# Recognition of a cyanobacterial S1 motif protein by a nanobody

The target is an S1 motif domain-containing protein from Cyanophyceae: MDSTSSENIKSKYKLGQFVLGKVEFHTPFGVFVNIDDSSVKGLIKIPDFLDEGGMSPEMYPEIGTTIGAVVVGYNESNCREVYLSAKPSVLHKALVPLKIPALAS

The starting nanobody, numbered sequentially along its chain: EVQLVESGGGVVQPGGSLRLSCAASGFTSDFPFMYWYRQAAGIERELIASITSFGLTFYADSVKGRFTISRDNSENTMYLQMNSLRAEDTGLYYCVKLIPTSNEVTDDNYVWGQGTLVTVSS

A model of the two together, with the target as the first chain:
Amino acid sequence: MDSTSSENIKSKYKLGQFVLGKVEFHTPFGVFVNIDDSSVKGLIKIPDFLDEGGMSPEMYPEIGTTIGAVVVGYNESNCREVYLSAKPSVLHKALVPLKIPALAS
Amino acid sequence: EVQLVESGGGVVQPGGSLRLSCAASGFTSDFPFMYWYRQAAGIERELIASITSFGLTFYADSVKGRFTISRDNSENTMYLQMNSLRAEDTGLYYCVKLIPTSNEVTDDNYVWGQGTLVTVSS
Repeated sequence: MDSTSSENIKSKYKLGQFVLGKVEFHTPFGVFVNIDDSSVKGLIKIPDFLDEGGMSPEMYPEIGTTIGAVVVGYNESNCREVYLSAKPSVLHKALVPLKIPALAS
Repeated sequence: EVQLVESGGGVVQPGGSLRLSCAASGFTSDFPFMYWYRQAAGIERELIASITSFGLTFYADSVKGRFTISRDNSENTMYLQMNSLRAEDTGLYYCVKLIPTSNEVTDDNYVWGQGTLVTVSS
């Protein structure tokens, strides 16, 4: 039995969760990444790269690069695709350090 | 092991400029997430700027338009250019690197520098 489903994807990749993705290919509307070496793909649309300013394909991370992003949605028509944000503000919120080490004087 | 060393702090008059540097040693990945935090007396540390693994930036409202974060991948160095400095910018400035190895990020993935002191006084 195939164990992959929309509900499995949503339980494994929760909204607001940080993921590492390896850039697979570029498109005019964004970048596809592979998540956890699984058959699940993440899509980072052009508006989800920047908090402000214009994003263009010339600025995309290189194919094969591993990048960090945050799950912001799901493609209800394709259960193997999640929507990601690489906006610095979204990443910052997801990645705030939990503890600050003791500082030497 | 990765170590971070900040430099460039000092005493400057209001309206002046400083450029902070954060040099990483033992760096083994292309470029992880990097941050500048500052801590003024009696205040919790504040994130003031960050740069993502592929060079996109974020600034706190308090420094936007005055500070610029950048990096030089060939030298494993991050910079913070601080212009139009104000007394409220006084504090200890830390660089921080996040090196994630999985989807689960823990305190062990963060590397902190020792801090460099910036004093803005007339």

All structures and effects on binding described here are computed predictions, not measurements.

## 1. Y110F

With Y110F installed in CDR3, the binder is predicted to equal the starting design, which remains the baseline. Tyrosine hydrogen-bonds to the backbone of target L95 and rests on target P97. Phenylalanine lacks the hydroxyl but lies against both residues, suggesting that the bond is dispensable.

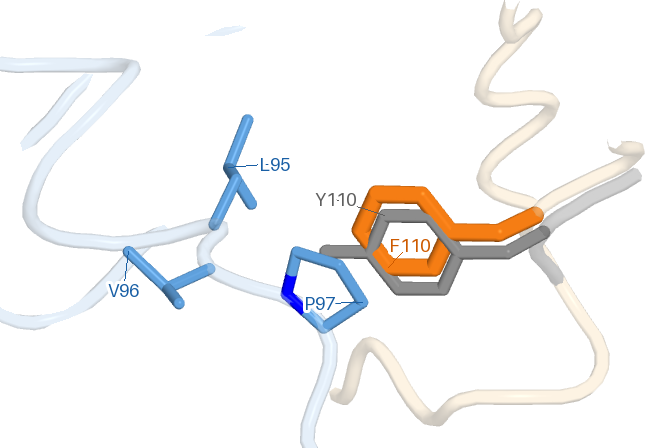
Y110F beside target L95, V96 and P97, with the old side chain gray, the new one orange and target residues blue. Throughout, dashed lines are the polar contacts of just the one model drawn; the discussion ignores those that don't recur across predictions.

## 2. F33W and F54I

The predicted binding outlook for F33W with F54I is neutral, and the baseline stands. In CDR1, tryptophan keeps target F18, G68 and L95 and adds L91. In CDR2, isoleucine retains target P61 but loses F49, I67 and A86. Gain and loss may cancel, or neither may matter much.

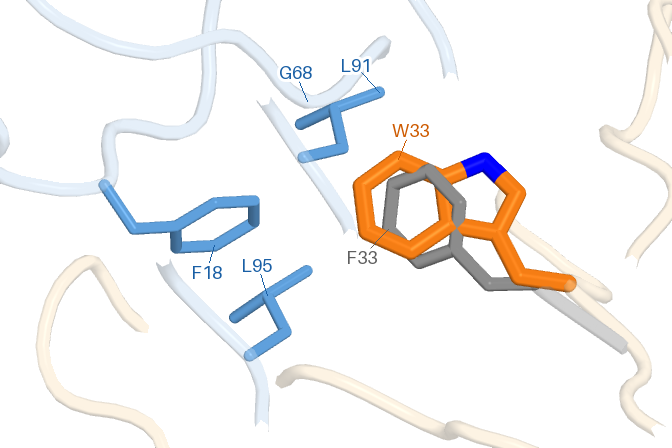
F33W with target F18, G68, L91 and L95.

## 3. D107E

The computed effect of D107E is neutral for binding, and it is not adopted. Aspartate in CDR3 touches target L98 and K99 and hydrogen-bonds to their backbone. The longer glutamate finds no lasting partner, so these bonds appear to contribute little.

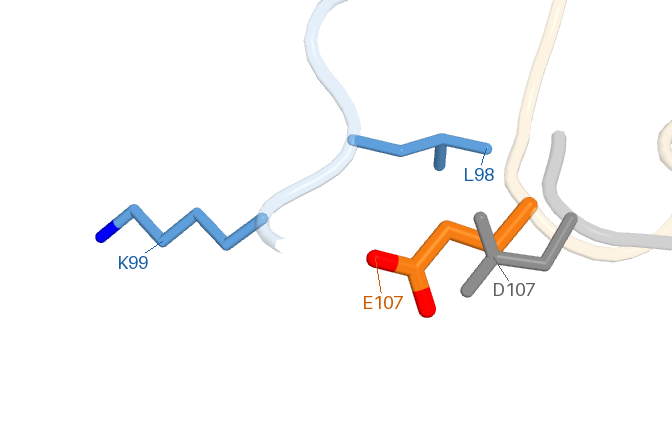
D107E with target L98 and K99.

## 4. F54L and S102L

Against the baseline, F54L with S102L is predicted to give a poorer binder, and both are dropped. Binder F54 ordinarily lies among target F49, P61, I67 and A86, while binder S102 grazes target F18 and L20. The variant cannot be placed reliably on the target, so its contacts cannot show which replacement is responsible.

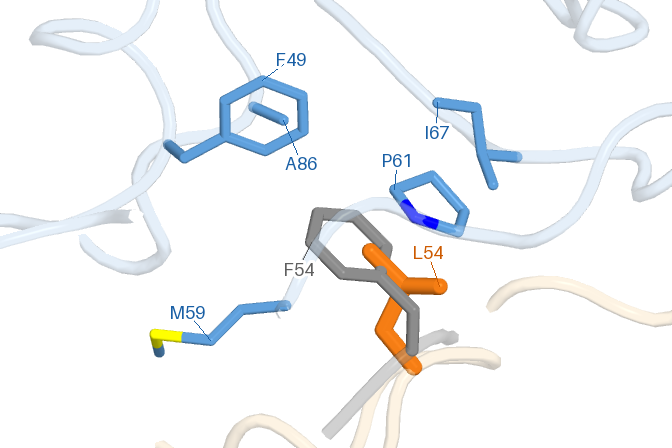
F54L with target F49, P61, I67 and A86.

## 5. L56G

With L56G installed, the binder is predicted to prove superior, and it becomes the baseline. Leucine in CDR2 presses against target F49 and L50, whereas glycine only brushes target L50 and P88. Binder F54 exchanges target I67 for L50, and binder Y110 and W112 reach target L98. Removing the side chain may let the loop settle more comfortably, through either reduced bulk or glycine's backbone freedom.

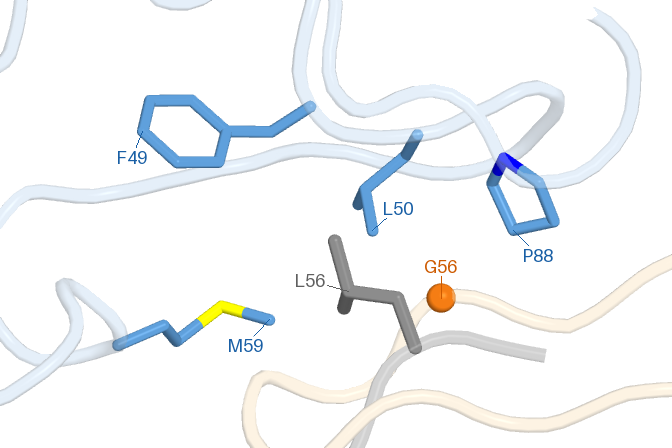
L56G with target F49, L50, M59 and P88.

## 6. S50I and G56L

For S50I with G56L, the modelled binding outlook is negative, so the baseline holds. Isoleucine meets target P88 and H92, where serine scarcely reaches P88. Leucine recovers target F49 and L50, while binder F54 loses its contact with the latter. Reversing the favorable glycine replacement could explain the decline, leaving the effect of S50I unresolved.

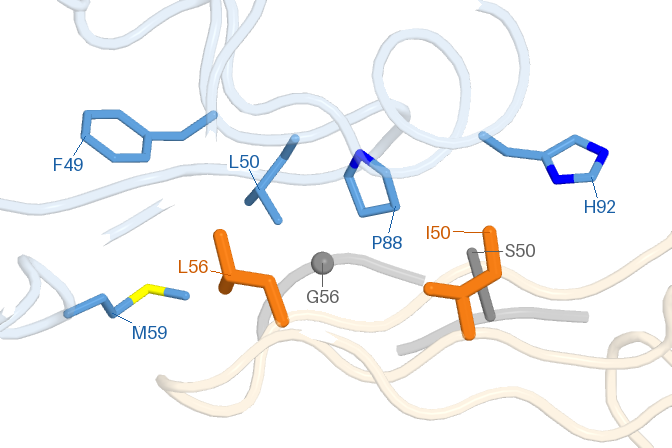
G56L and S50I with target F49, L50, P88 and H92.

## 7. F33L and Y110F

The predicted effect of F33L with Y110F is neutral, and neither is retained. The smaller leucine keeps target L91 but releases F18 and G68, while the ring at binder position 110 moves from target L98 to L95 and P97. Binder position 33 apparently does not require an aromatic ring.

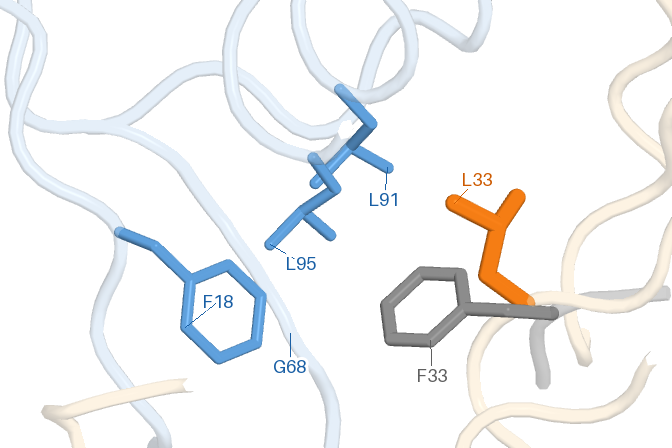
F33L with target F18, G68, L91 and L95.

## 8. Y35F

Against the baseline, Y35F is predicted to leave binding unchanged, and it is set aside. The CDR1 tyrosine only skims target L95, and phenylalanine makes no persistent contact, consistent with a peripheral position whose hydroxyl adds little.

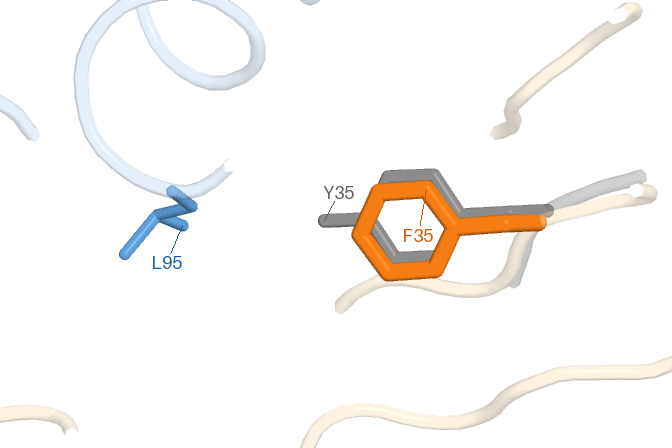
Y35F with target L95.

## 9. D107P

With D107P installed, the binder is expected to prove equivalent, so the baseline stays. Aspartate now sits at the fringe of target P97, L98 and K99. Proline offers a nonpolar contact with target L98, apparently too little to matter here.

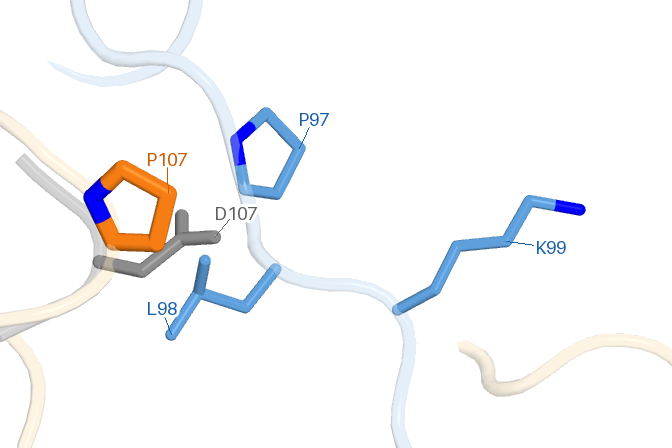
D107P with target P97, L98 and K99.

## 10. E104R and Y110F

The computed binding outlook for E104R with Y110F is neutral, and neither is kept. Binder position 104 has no stable target partner with either charge, which may explain the tolerance for reversal. The ring at binder position 110 trades target L98 for P97.

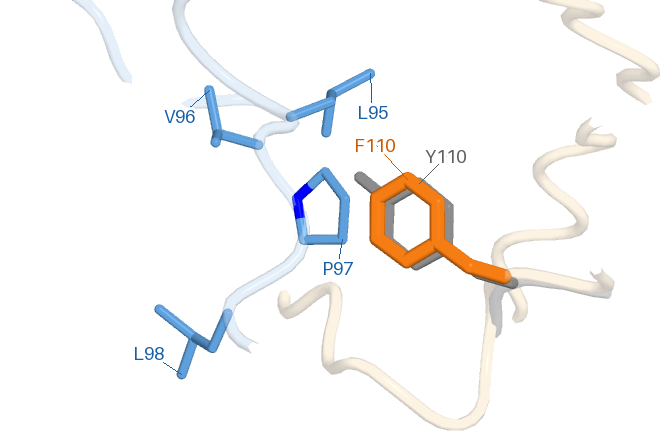
Y110F with target L95, P97 and L98.

## 11. F58Y and Y110G

The predicted effect of F58Y with Y110G is unfavorable for binding, and the baseline stands. Tyrosine at binder position 58 preserves the contacts with target P88, S89 and H92. Glycine at 110 gives up target L98, as does binder W112. Loss of this hydrophobic packing is a plausible cause, although the added hydroxyl is not tested separately.

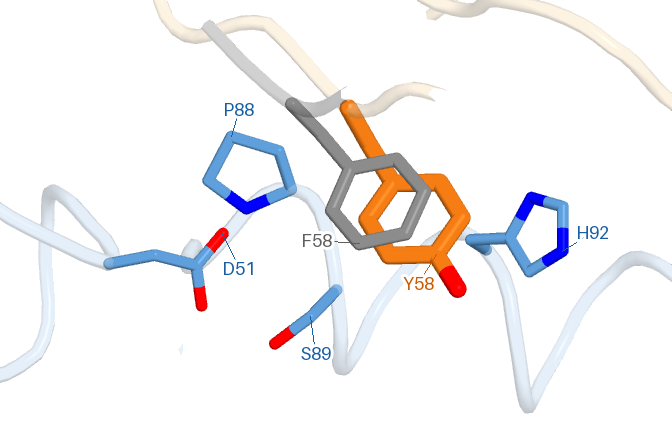
F58Y with target D51, P88, S89 and H92.

## 12. T101R and Y110G

Against the baseline, T101R with Y110G is predicted to leave a poorer binder, which is discarded. Threonine lightly touches target L20; arginine instead meets target V96 and hydrogen-bonds to the K93 backbone, while its own backbone pairs with that of target A94. The binder shifts, however: its N103 loses target V19 and the bond to L20, and its position 110 loses target L98. The new bonds seem not to repay the disruption.

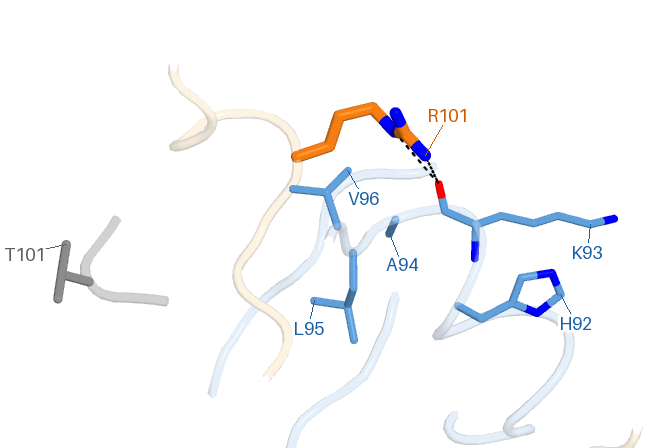
T101R with target K93, A94 and V96, the old binder superimposed on the new pose.

## 13. V105F

With V105F installed, the binder is predicted to prove inferior, so valine stays. This CDR3 valine bridges target F18 and L95. Phenylalanine keeps target F18 but exchanges L95 for L20, and binder P100 loses its hold on target F18. The larger ring probably crowds a patch suited to compact side chains.

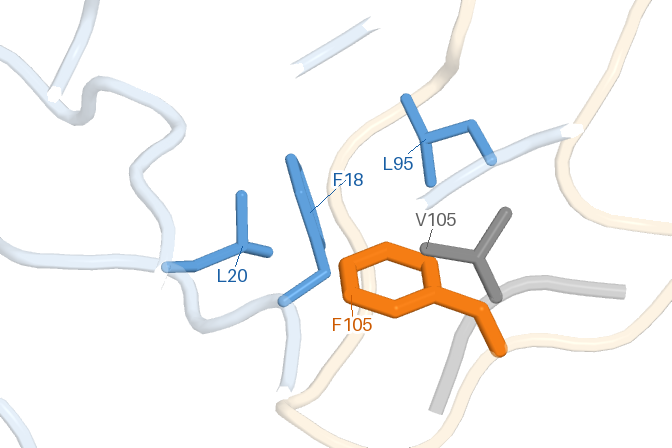
V105F with target F18, L20 and L95.

## 14. S29F and F33L

For S29F with F33L, the predicted binding outlook is neutral, and the baseline is unchanged. Neither serine nor phenylalanine at binder position 29 engages the target consistently. Leucine again keeps target L91 while surrendering F18 and G68, at no apparent cost.

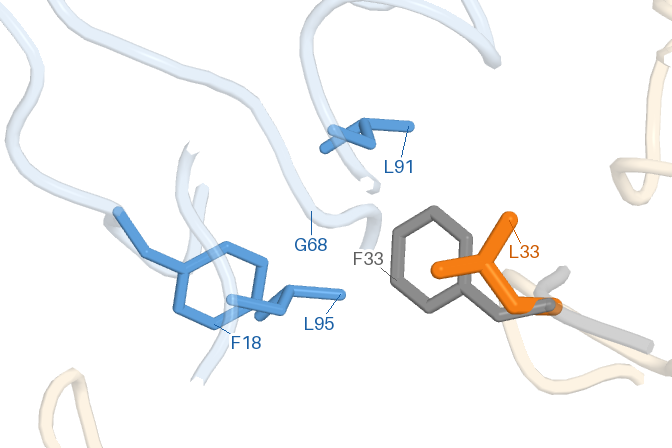
F33L with target F18, G68, L91 and L95.

## 15. P32I and S53N

The computed effect of P32I with S53N is favorable for binding, and this variant becomes the baseline. Neither original residue has a regular partner. Isoleucine now lies against target L20 and I67, and asparagine hydrogen-bonds to the backbone of target T66. The target's strands offer both nonpolar side chains and accessible backbone, so either replacement, or both, could supply the gain. Meanwhile, binder F33 leaves target F18 and G68.

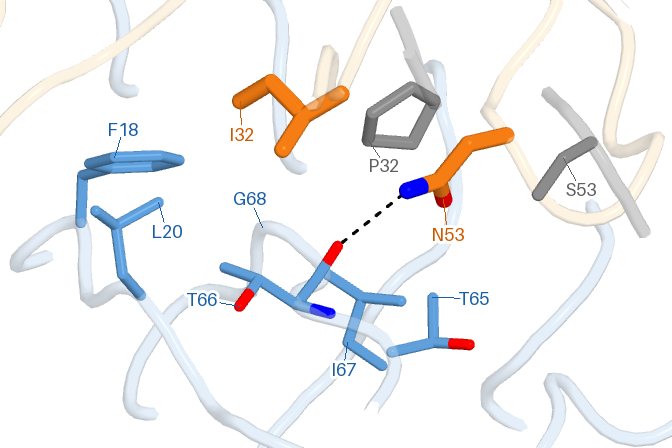
P32I and S53N with target L20, T66 and I67.

## 16. G56I and Y110M

Against the new baseline, G56I with Y110M is predicted to give a poorer binder and is not carried forward. Methionine preserves tyrosine's contact with target L98. Isoleucine engages target L50 and P88 more fully than glycine, but binder F54, P100 and N103 lose target A86, L20 and V19, respectively. This fits a penalty for bulk at binder position 56, though methionine may share responsibility.

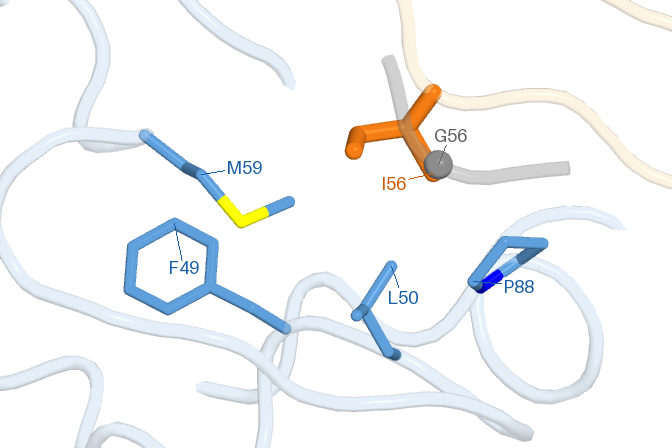
G56I with target F49, L50, M59 and P88.

## 17. F33V and D107P

With F33V and D107P installed, the binder is predicted to prove superior, and both enter the baseline. Phenylalanine at this stage contacts target P88, L91 and H92, whereas valine hardly reaches L91. Proline forfeits aspartate's contact with target K99. These losses do not explain the improvement. D107P alone is neutral on an earlier baseline, but that does not isolate F33V on this one.

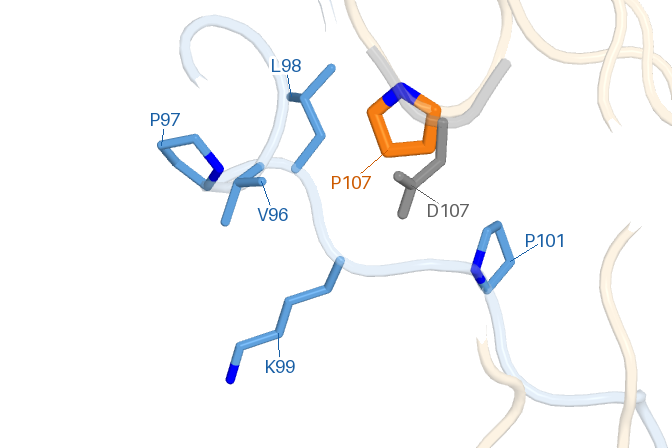
D107P with target P97, L98 and K99.

## 18. F58N and N103V

The modelled binding outlook for F58N with N103V is negative, and the baseline holds. Asparagine at binder position 58 loses target H92 but gains P88 and a hydrogen bond to target D51. Valine at 103 merely touches target D36, giving up target V19 and the hydrogen bonds to D36 and the L20 backbone. Binder P100 also loses target F18 and L20. Removing a polar anchor is a likely cause, although the missing ring may contribute.

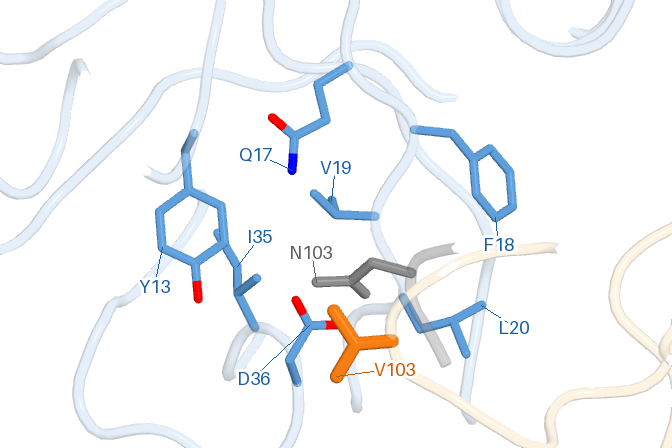
N103V with target V19, L20 and D36.

## The resulting design

The best design combines P32I, F33V, S53N, L56G and D107P. It is predicted to bind far better than the starting nanobody, with moderate confidence in the modelled interface.

Its sequence: EVQLVESGGGVVQPGGSLRLSCAASGFTSDFIVMYWYRQAAGIERELIASITNFGGTFYADSVKGRFTISRDNSENTMYLQMNSLRAEDTGLYYCVKLIPTSNEVTPDNYVWGQGTLVTVSS

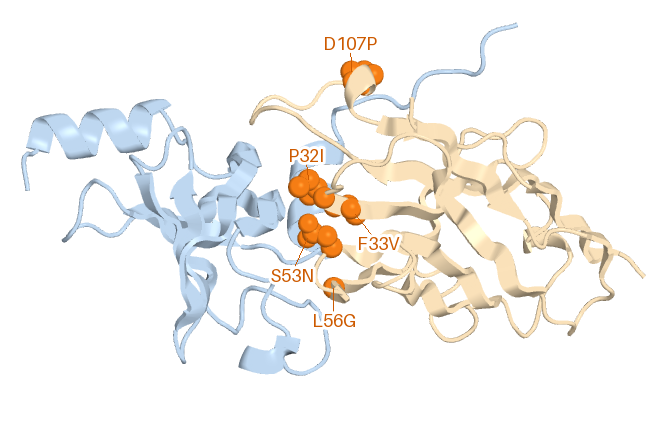
The final complex, with the target pale blue, the binder pale orange and side chains that differ from the start as orange spheres.

## What the target asks of a binder

The predictions favor compact nonpolar side chains over the target's strands: binder I32 on target L20 and I67, binder P100 on target F18 and L20, and binder V105 between target F18 and the helical L95. Beside them, amides supply hydrogen bonds, from binder N53 to the target T66 backbone and from binder N103 to target D36 and the L20 backbone.

Aromatic residues cover the surrounding loops and helix. Binder F54 meets target F49, P61 and A86, binder F58 meets target S89 and H92, and binder Y110 meets target L98. Phenylalanine serves equally at 110, while the case for keeping each ring rests on paired replacements and is mixed at 54.

Within the binder, the predictions also favor glycine at 56, and valine at 33 together with proline at 107. They argue against bulk at 56 or 105 and, less directly, against glycine at 110 or loss of the amide at 103. A larger side chain or an extra contact does not by itself improve predicted binding to this surface.